# Substitutions in a nanobody against a DprA winged helix protein

The target was a DprA winged helix domain-containing protein from candidate division MSBL1.

Target sequence: MIDVNREERENRITEIMTKMANDLEENGPLSLTEMSKPYREENEMGPCLIAFSRLEAEGLIVQKPNGKWKISQR

Starting nanobody, numbered sequentially along the chain: QVQLQESGGGLVQAGGSLRLSCAASGYTFSLYIMGWYRQAPGKEREFVAAIAINGDPIYADSVKGRFTISRDNAKNTVYLQMNSLKPEDTAVYYCAAIGRTYLPEEYWGQGTQVTVSS

Co-folded model of the target and the binder:
């Protein structure tokens, strides 16, 4: 049996990844504190941190020397 | 088989300080974001602070400027330095490790009680 709660959580993480990437393109570079601000309710910080961790692990965002994050160049 | 052990809680007067510790074992510490949540009686658990793998911190607005999260990779330990404590900070504080691939990789400690008296 497929765990529908896992699928819903995964969809939210993917959605947040897209929103974070768009925020960085429009308003970046941003600190992690700035990137996470829309998600600071309990139900959102878990998915938010996972989304950030995936963007970093996949090389889609990079940290500048000043500590702020930006979209990786193609 | 992640294990998290919180310590450092206690009773403190308003305006005082406490330092919470969370020792982690059973996984590669450097692959996880570490965080602190808290739950007061009759309330939902709320986010307090997190620290990314590279040491970047995040704070809830209610604690920013008063609490400091840090990590010591040599000791597999994350810390929460709590200054200027208020009665509103009274809660059980939980350490959490947040994985990269699935929500089930969120791991929680048993919690440590912090009580701030006026």
């Amino acid at each position: 049996m497929i765990d529908v709660n896992r699928e819903e959580r995964e969809n939210r993480i993917t959605e947040i990844m897209t929103k974070m990437a768009n925020d960085l393109e429009e308003n970046g570079p941003l600190s992690l504190t700035e990137m996470s601000k829309p998600y600071r309710e309990e139900n959102e910080m878990g998915p938010c941190l996972i989304a950030f961790s995936r963007l970093e692990a996949e090389g889609l965002i990079v940290q500048k020397p000043n500590g702020k994050w930006k979209i990786s160049q193609r | 088989q992640v294990q998290l052990q919180e310590s450092g809680g206690g009773l403190v007067q308003a305006g005082g300080s406490l330092r919470l510790s969370c020792a982690a074992s059973g996984y590669t510490f450097s692959l996880y974001i570490m965080g602190w949540y808290r739950q007061a009686p009759g309330k939902e658990r709320e986010f307090v602070a997190a620290i990314a793998i590279n040491g970047d911190p995040i704070y809830a607005d209610s604690v920013k400027g008063r609490f400091t999260i840090s990590r010591d990779n040599a000791k597999n330990t994350v810390y929460l330095q709590m200054n200027s404590l208020k009665p509103e900070d009274t809660a059980v504080y939980y350490c959490a490790a947040i994985g990269r691939t699935y929500l089930p990789e969120e791991y929680w400690g048993q919690g440590t009680q912090v009580t701030v008296s006026s």

All structures and binding outcomes here were computed rather than measured.

## Serine in place of Tyr59

Serine in place of Tyr59, in the binder's CDR2, likely left complex formation unaffected. Both side chains only grazed target Arg40, so the ring seemed to contribute little. Binder Thr101 lost a backbone hydrogen bond to target Arg54, and the starting design remained the current lead.

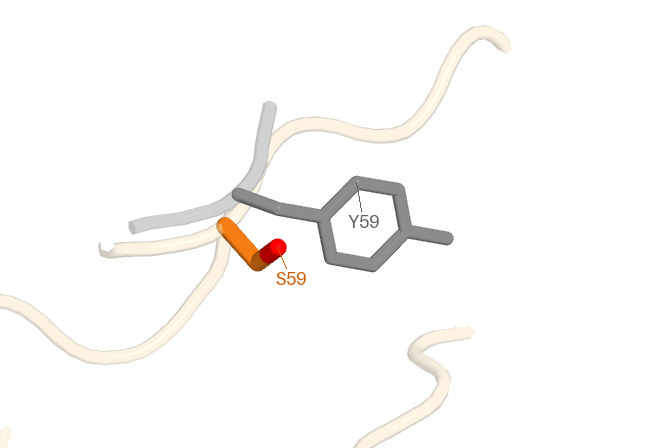
Serine in place of Tyr59, with the old side chain gray and the new one orange; target residues, blue in close-ups, are too distant to appear here. Only one of the repeated predictions is pictured each time, with dashes for its possible hydrogen bonds; the discussion ignores those that don't recur across predictions.

## Alanine in place of Pro104

Alanine in place of Pro104, in CDR3, was predicted to be highly favorable for binding. Proline had skimmed target Arg6, whereas alanine packed against target Arg9. Binder Thr101 gained contacts with target Ser53 and Arg54, though binder Ile98 left target Ile50. Removing proline's rigid ring may have let the loop settle. This design became the current lead.

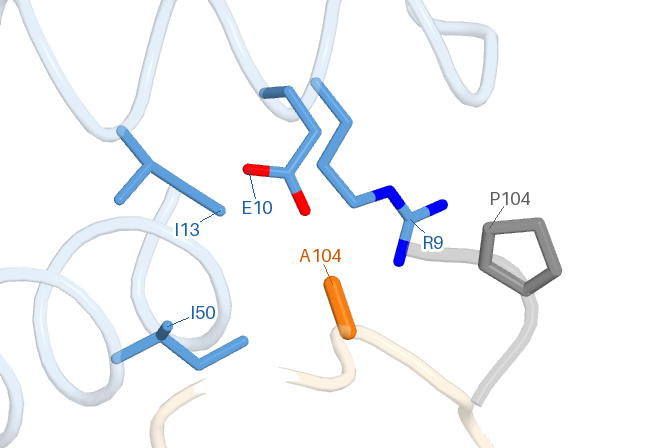
Alanine in place of Pro104, with the old binder overlaid on the new pose, near target Arg9, Glu10, Ile13 and Ile50.

## Tryptophan in place of Ile58

Per the model, tryptophan in place of Ile58 probably lowered affinity sharply. This CDR2 isoleucine had rested on a hydrophobic patch of target Leu32, Met45 and Leu49. Tryptophan, perhaps too bulky for it, could not be placed with confidence, and was dropped.

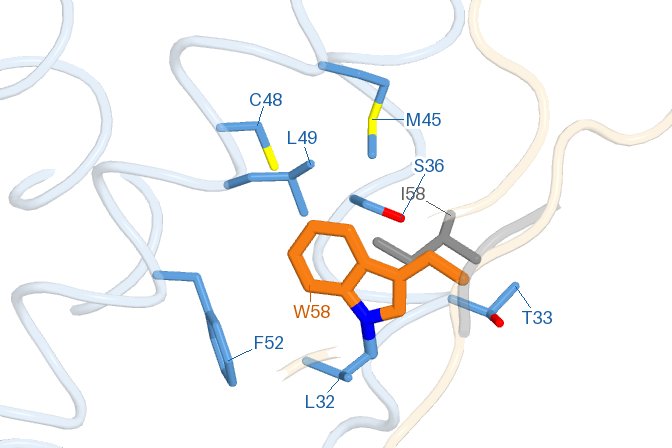
Tryptophan in place of Ile58, near target Leu32, Met45, Leu49 and Phe52.

## Asparagine in place of Leu103

With asparagine in place of Leu103 in CDR3, binding was expected to go up. Neither residue did more than brush target Arg54, but the pose shifted. Binder Tyr32 gained packing on target Phe52, Ser53 and Glu56, while binder Ile33, Ile58 and Tyr59 each gave up a contact. The benefit was probably indirect. This design, carrying Ala104 and Asn103, became the current lead.

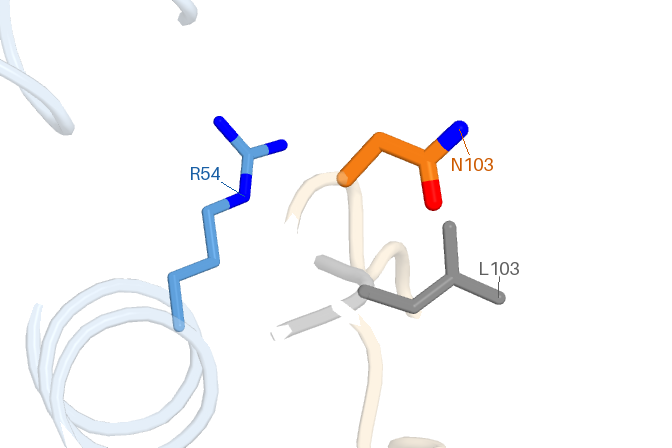
Asparagine in place of Leu103, with the old binder overlaid on the new pose, near target Arg54.

## Aspartate in place of Ile58

In the prediction, aspartate in place of Ile58 was a large loss for binding. It still touched target Leu32, and added hydrogen bonds to target Thr33 and Ser36 and a salt bridge to target Arg40. But packing on target Met45 disappeared, and polar bonds apparently could not repay the cost of putting a charge on a greasy patch. The current lead stood.

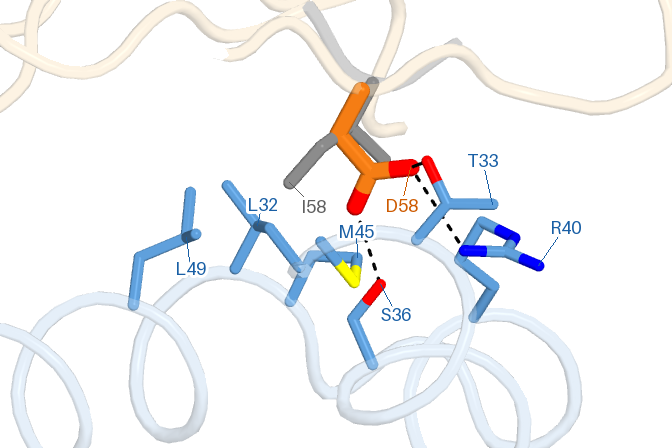
Aspartate in place of Ile58, near target Leu32, Thr33, Ser36, Arg40 and Met45.

## Lysine in place of Arg100

With lysine in place of Arg100 in CDR3, modelled binding came out weaker than for the current lead. Lysine kept the salt bridge to target Glu56 and added packing there and on target Ala57, so the contacts did not explain the decline. Arginine, whose broader charged group may pair better with glutamate, stayed.

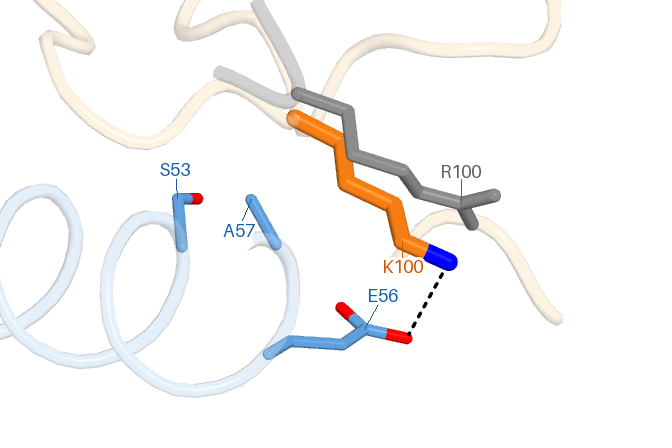
Lysine in place of Arg100, near target Ser53, Glu56 and Ala57.

## Phenylalanine in place of Ile58

Phenylalanine in place of Ile58 likely disfavored complex formation strongly, and was discarded. The ring kept target Leu32 and Met45 and also reached target Leu49. Elsewhere, binder Tyr37, Arg45 and Asn54 lost hydrogen bonds to target Gly46, Asn43 and Gln63, respectively. The larger side chain may have pushed the surrounding interface out of alignment.

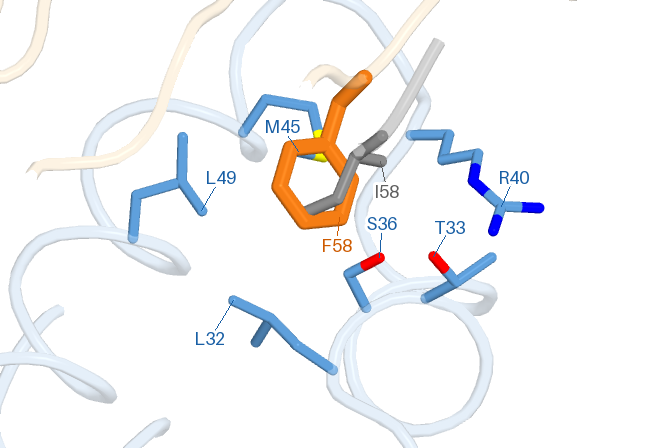
Phenylalanine in place of Ile58, near target Leu32, Met45 and Leu49.

## Lysine in place of Glu106

Lysine in place of Glu106, in CDR3, was computed to be very unfavorable for binding. Glutamate had formed a salt bridge with target Arg9 and packed on target Ile50; lysine only grazed target Gly46. Reversing the charge plausibly turned attraction into repulsion, and binder Ala104 also lost its backbone hydrogen bond to target Arg54. Glutamate was kept.

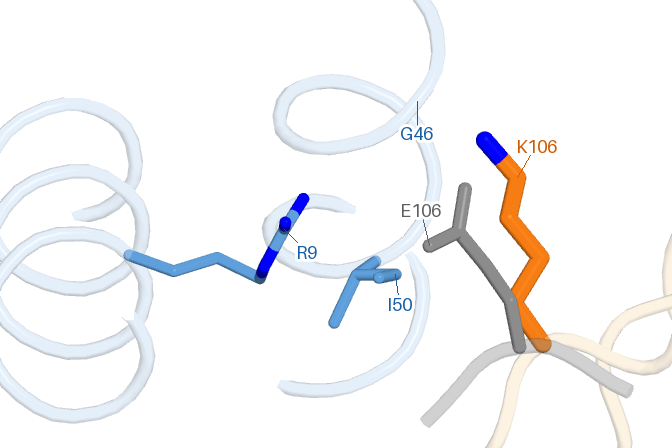
Lysine in place of Glu106, near target Arg9, Gly46 and Ile50.

## Asparagine in place of Glu105

According to the model, asparagine in place of Glu105 probably cut affinity substantially. This CDR3 glutamate had sat near the like charge of target Glu10, while asparagine just brushed target Arg6. Binder Arg100 and Thr101 gained backbone hydrogen bonds to target Arg54, but binder Tyr32 lost its packing. The rearrangement may have outweighed any relief from repulsion, and the current lead was unchanged.

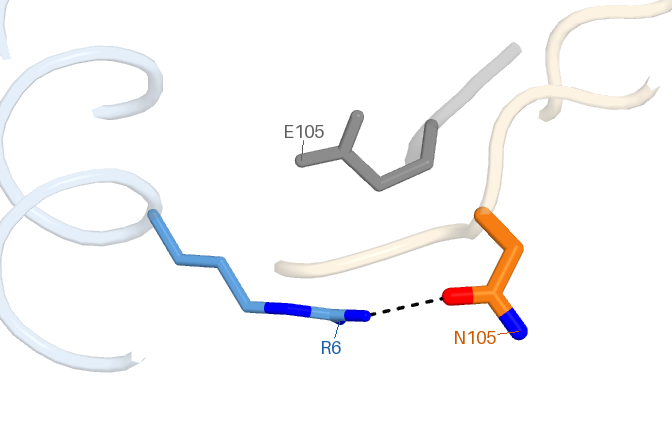
Asparagine in place of Glu105, with the old binder overlaid on the new pose, near target Arg6.

## Aspartate in place of Asn103

With aspartate in place of Asn103, binding was expected to go down steeply. Despite its negative charge, aspartate formed no salt bridge with target Arg54 and stayed as marginal as asparagine. Binder Phe47 reached target Arg40, but binder Tyr32 came off the target, again suggesting that position 103 acted indirectly. Asparagine stayed.

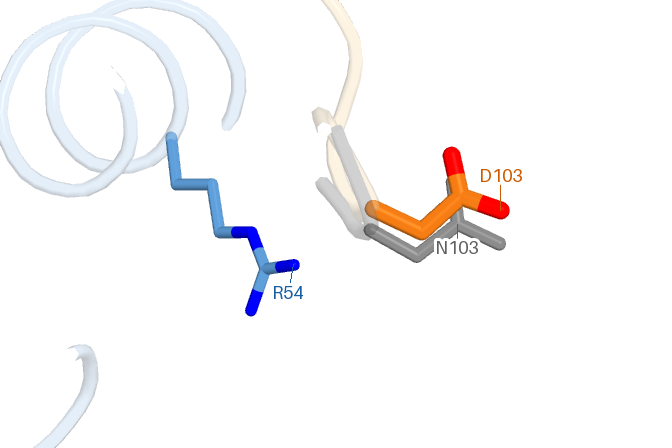
Aspartate in place of Asn103, near target Arg54.

## Valine in place of Ile33

Valine in place of Ile33, in CDR1, was a major predicted loss for binding. Isoleucine had spanned target Leu49 and Phe52. Valine, one carbon smaller, held Phe52 and touched target Ser53 but missed Leu49, suggesting that hydrophobic reach mattered. Binder Arg45 also lost its backbone hydrogen bond to target Asn43. Isoleucine was retained.

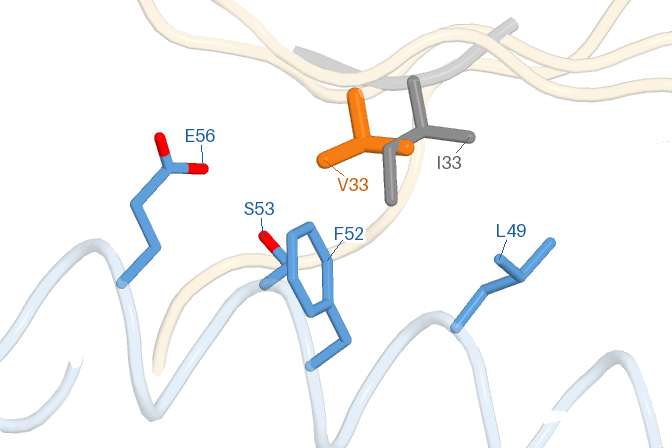
Valine in place of Ile33, near target Leu49, Phe52 and Ser53.

## Glycine in place of Ile58

With glycine in place of Ile58, computed binding came out far weaker than for the current lead. Lacking a side chain, glycine only skimmed target Leu32 and Thr33 and gave up target Met45. Binder Ile33, Ala50 and Asp56 made new contacts, but binder Tyr32 lost its own. The patch seemed to need filling, and glycine was dropped.

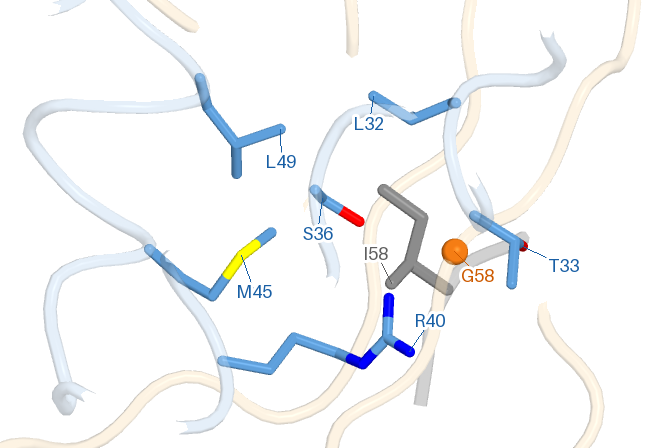
Glycine in place of Ile58, near target Leu32, Thr33 and Met45.

## Glutamate in place of Ile33

Glutamate in place of Ile33 likely disfavored complex formation by a wide margin. It kept target Leu49 but lost target Phe52, and its neighbor, binder Tyr32, lost its packing too. A carboxylate probably suited this hydrophobic surface poorly, despite new contacts from binder Phe47, Ile98 and Thr101. The current lead held.

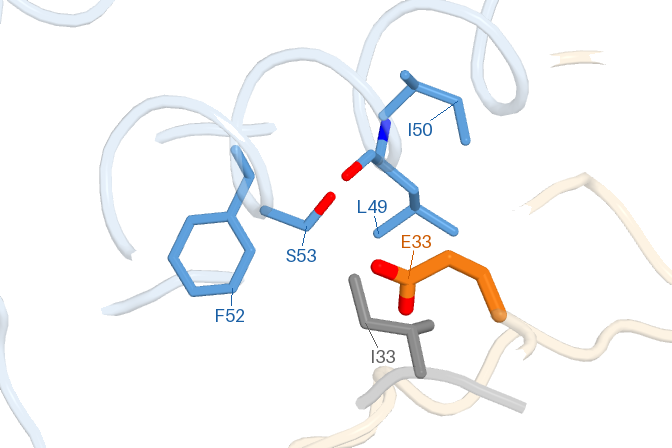
Glutamate in place of Ile33, near target Leu49, Ile50, Phe52 and Ser53.

## Tryptophan in place of Ala104

Tryptophan in place of Ala104 was modelled as unfavorable for binding. It packed broadly on target Arg9, Ile13, Gly46, Pro47 and Ile50, but alanine's backbone hydrogen bond to target Arg54 disappeared. The pose shifted, and binder Tyr32 lost its contacts. Making room for the ring apparently cost more than it returned, so alanine stayed.

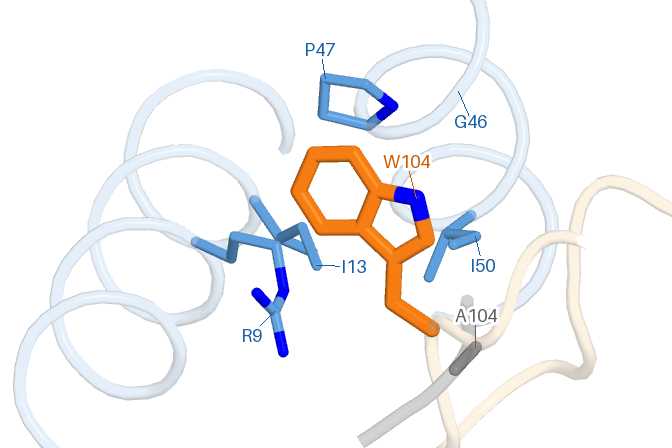
Tryptophan in place of Ala104, with the old binder overlaid on the new pose, near target Arg9, Ile13, Gly46, Pro47 and Ile50.

## Arginine in place of Glu106

Per the model, arginine in place of Glu106 probably lowered affinity greatly. It packed on target Gly46 but gave up both the salt bridge to target Arg9 and the contact with target Ile50. As with lysine, a positive charge seemed ill suited to this spot, and it was not carried forward.

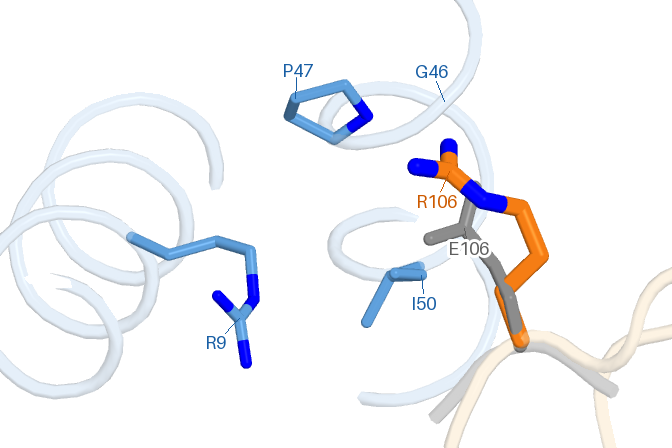
Arginine in place of Glu106, near target Arg9, Gly46, Pro47 and Ile50.

## Isoleucine in place of Thr101

With isoleucine in place of Thr101 in CDR3, binding was predicted to fall sharply. Threonine had lightly touched target Ser53, Arg54 and Ala57. Isoleucine packed on the first two and made a backbone hydrogen bond to Arg54, yet binder Tyr32 lost its packing. A closer fit here may have come at CDR1's expense. Threonine was kept.

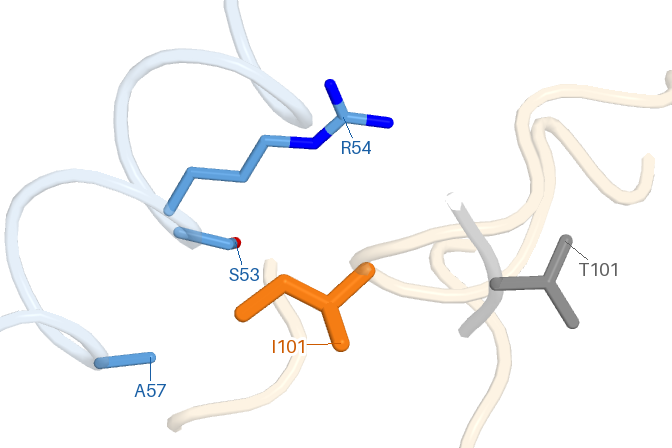
Isoleucine in place of Thr101, near target Ser53, Arg54 and Ala57.

## Threonine in place of Tyr32

Threonine in place of Tyr32, in CDR1, was a loss for binding in the model. It retained target Phe52 and Ser53 but no longer reached target Glu56, and binder Arg45 lost its backbone hydrogen bond to target Asn43. The broad aromatic ring probably covered this helix better, and the current lead stood.

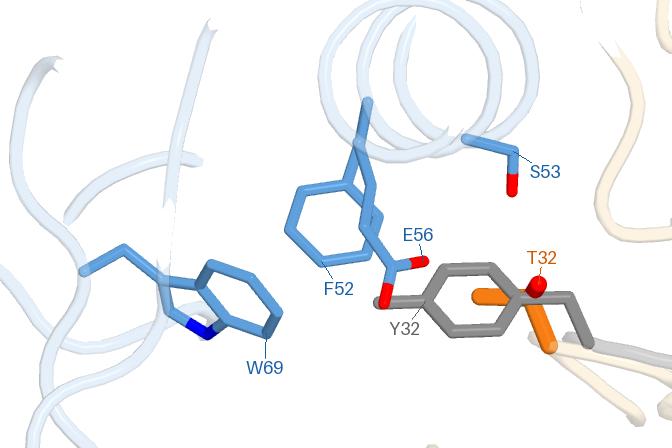
Threonine in place of Tyr32, near target Phe52, Ser53, Glu56 and Trp69.

## The best design and what this target wants

The best design carried alanine in place of Pro104 and asparagine in place of Leu103. It was predicted to bind far better than the starting nanobody, with moderate confidence in the interface.

Final sequence: QVQLQESGGGLVQAGGSLRLSCAASGYTFSLYIMGWYRQAPGKEREFVAAIAINGDPIYADSVKGRFTISRDNAKNTVYLQMNSLKPEDTAVYYCAAIGRTYNAEEYWGQGTQVTVSS

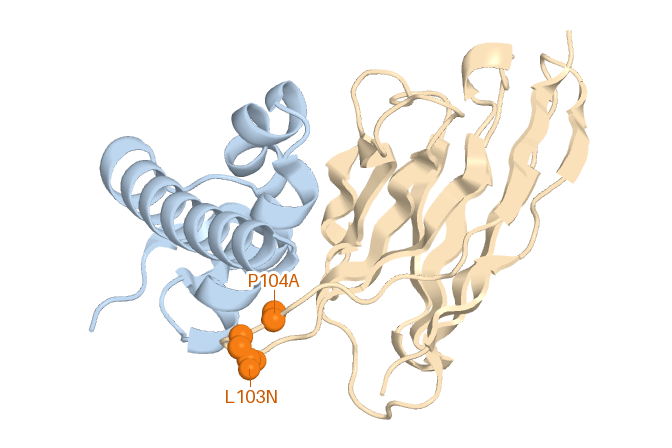
The final complex, with the target pale blue, the binder pale orange and the substituted side chains as orange spheres.

The predictions favored closely fitted hydrophobic side chains: binder Ile58 on target Leu32 and Met45, binder Ile33 on target Leu49 and Phe52, and the ring of binder Tyr32 across target Phe52, Ser53 and Glu56. Salt bridges from binder Arg100 to target Glu56 and from binder Glu106 to target Arg9 complemented this packing. Elsewhere in CDR3, the model preferred threonine at 101, neutral, polar asparagine at 103, small alanine at 104 and glutamate at 105, despite its like-charged neighbor on the target.

The predictions argued against smaller or acidic residues at binder positions 33 and 58, aromatic bulk at 58 and 104, aspartate at 103 and positive charge at 106. Extra contacts at one position were a poor guide to predicted binding, particularly when binder Tyr32 lost its hold on the target.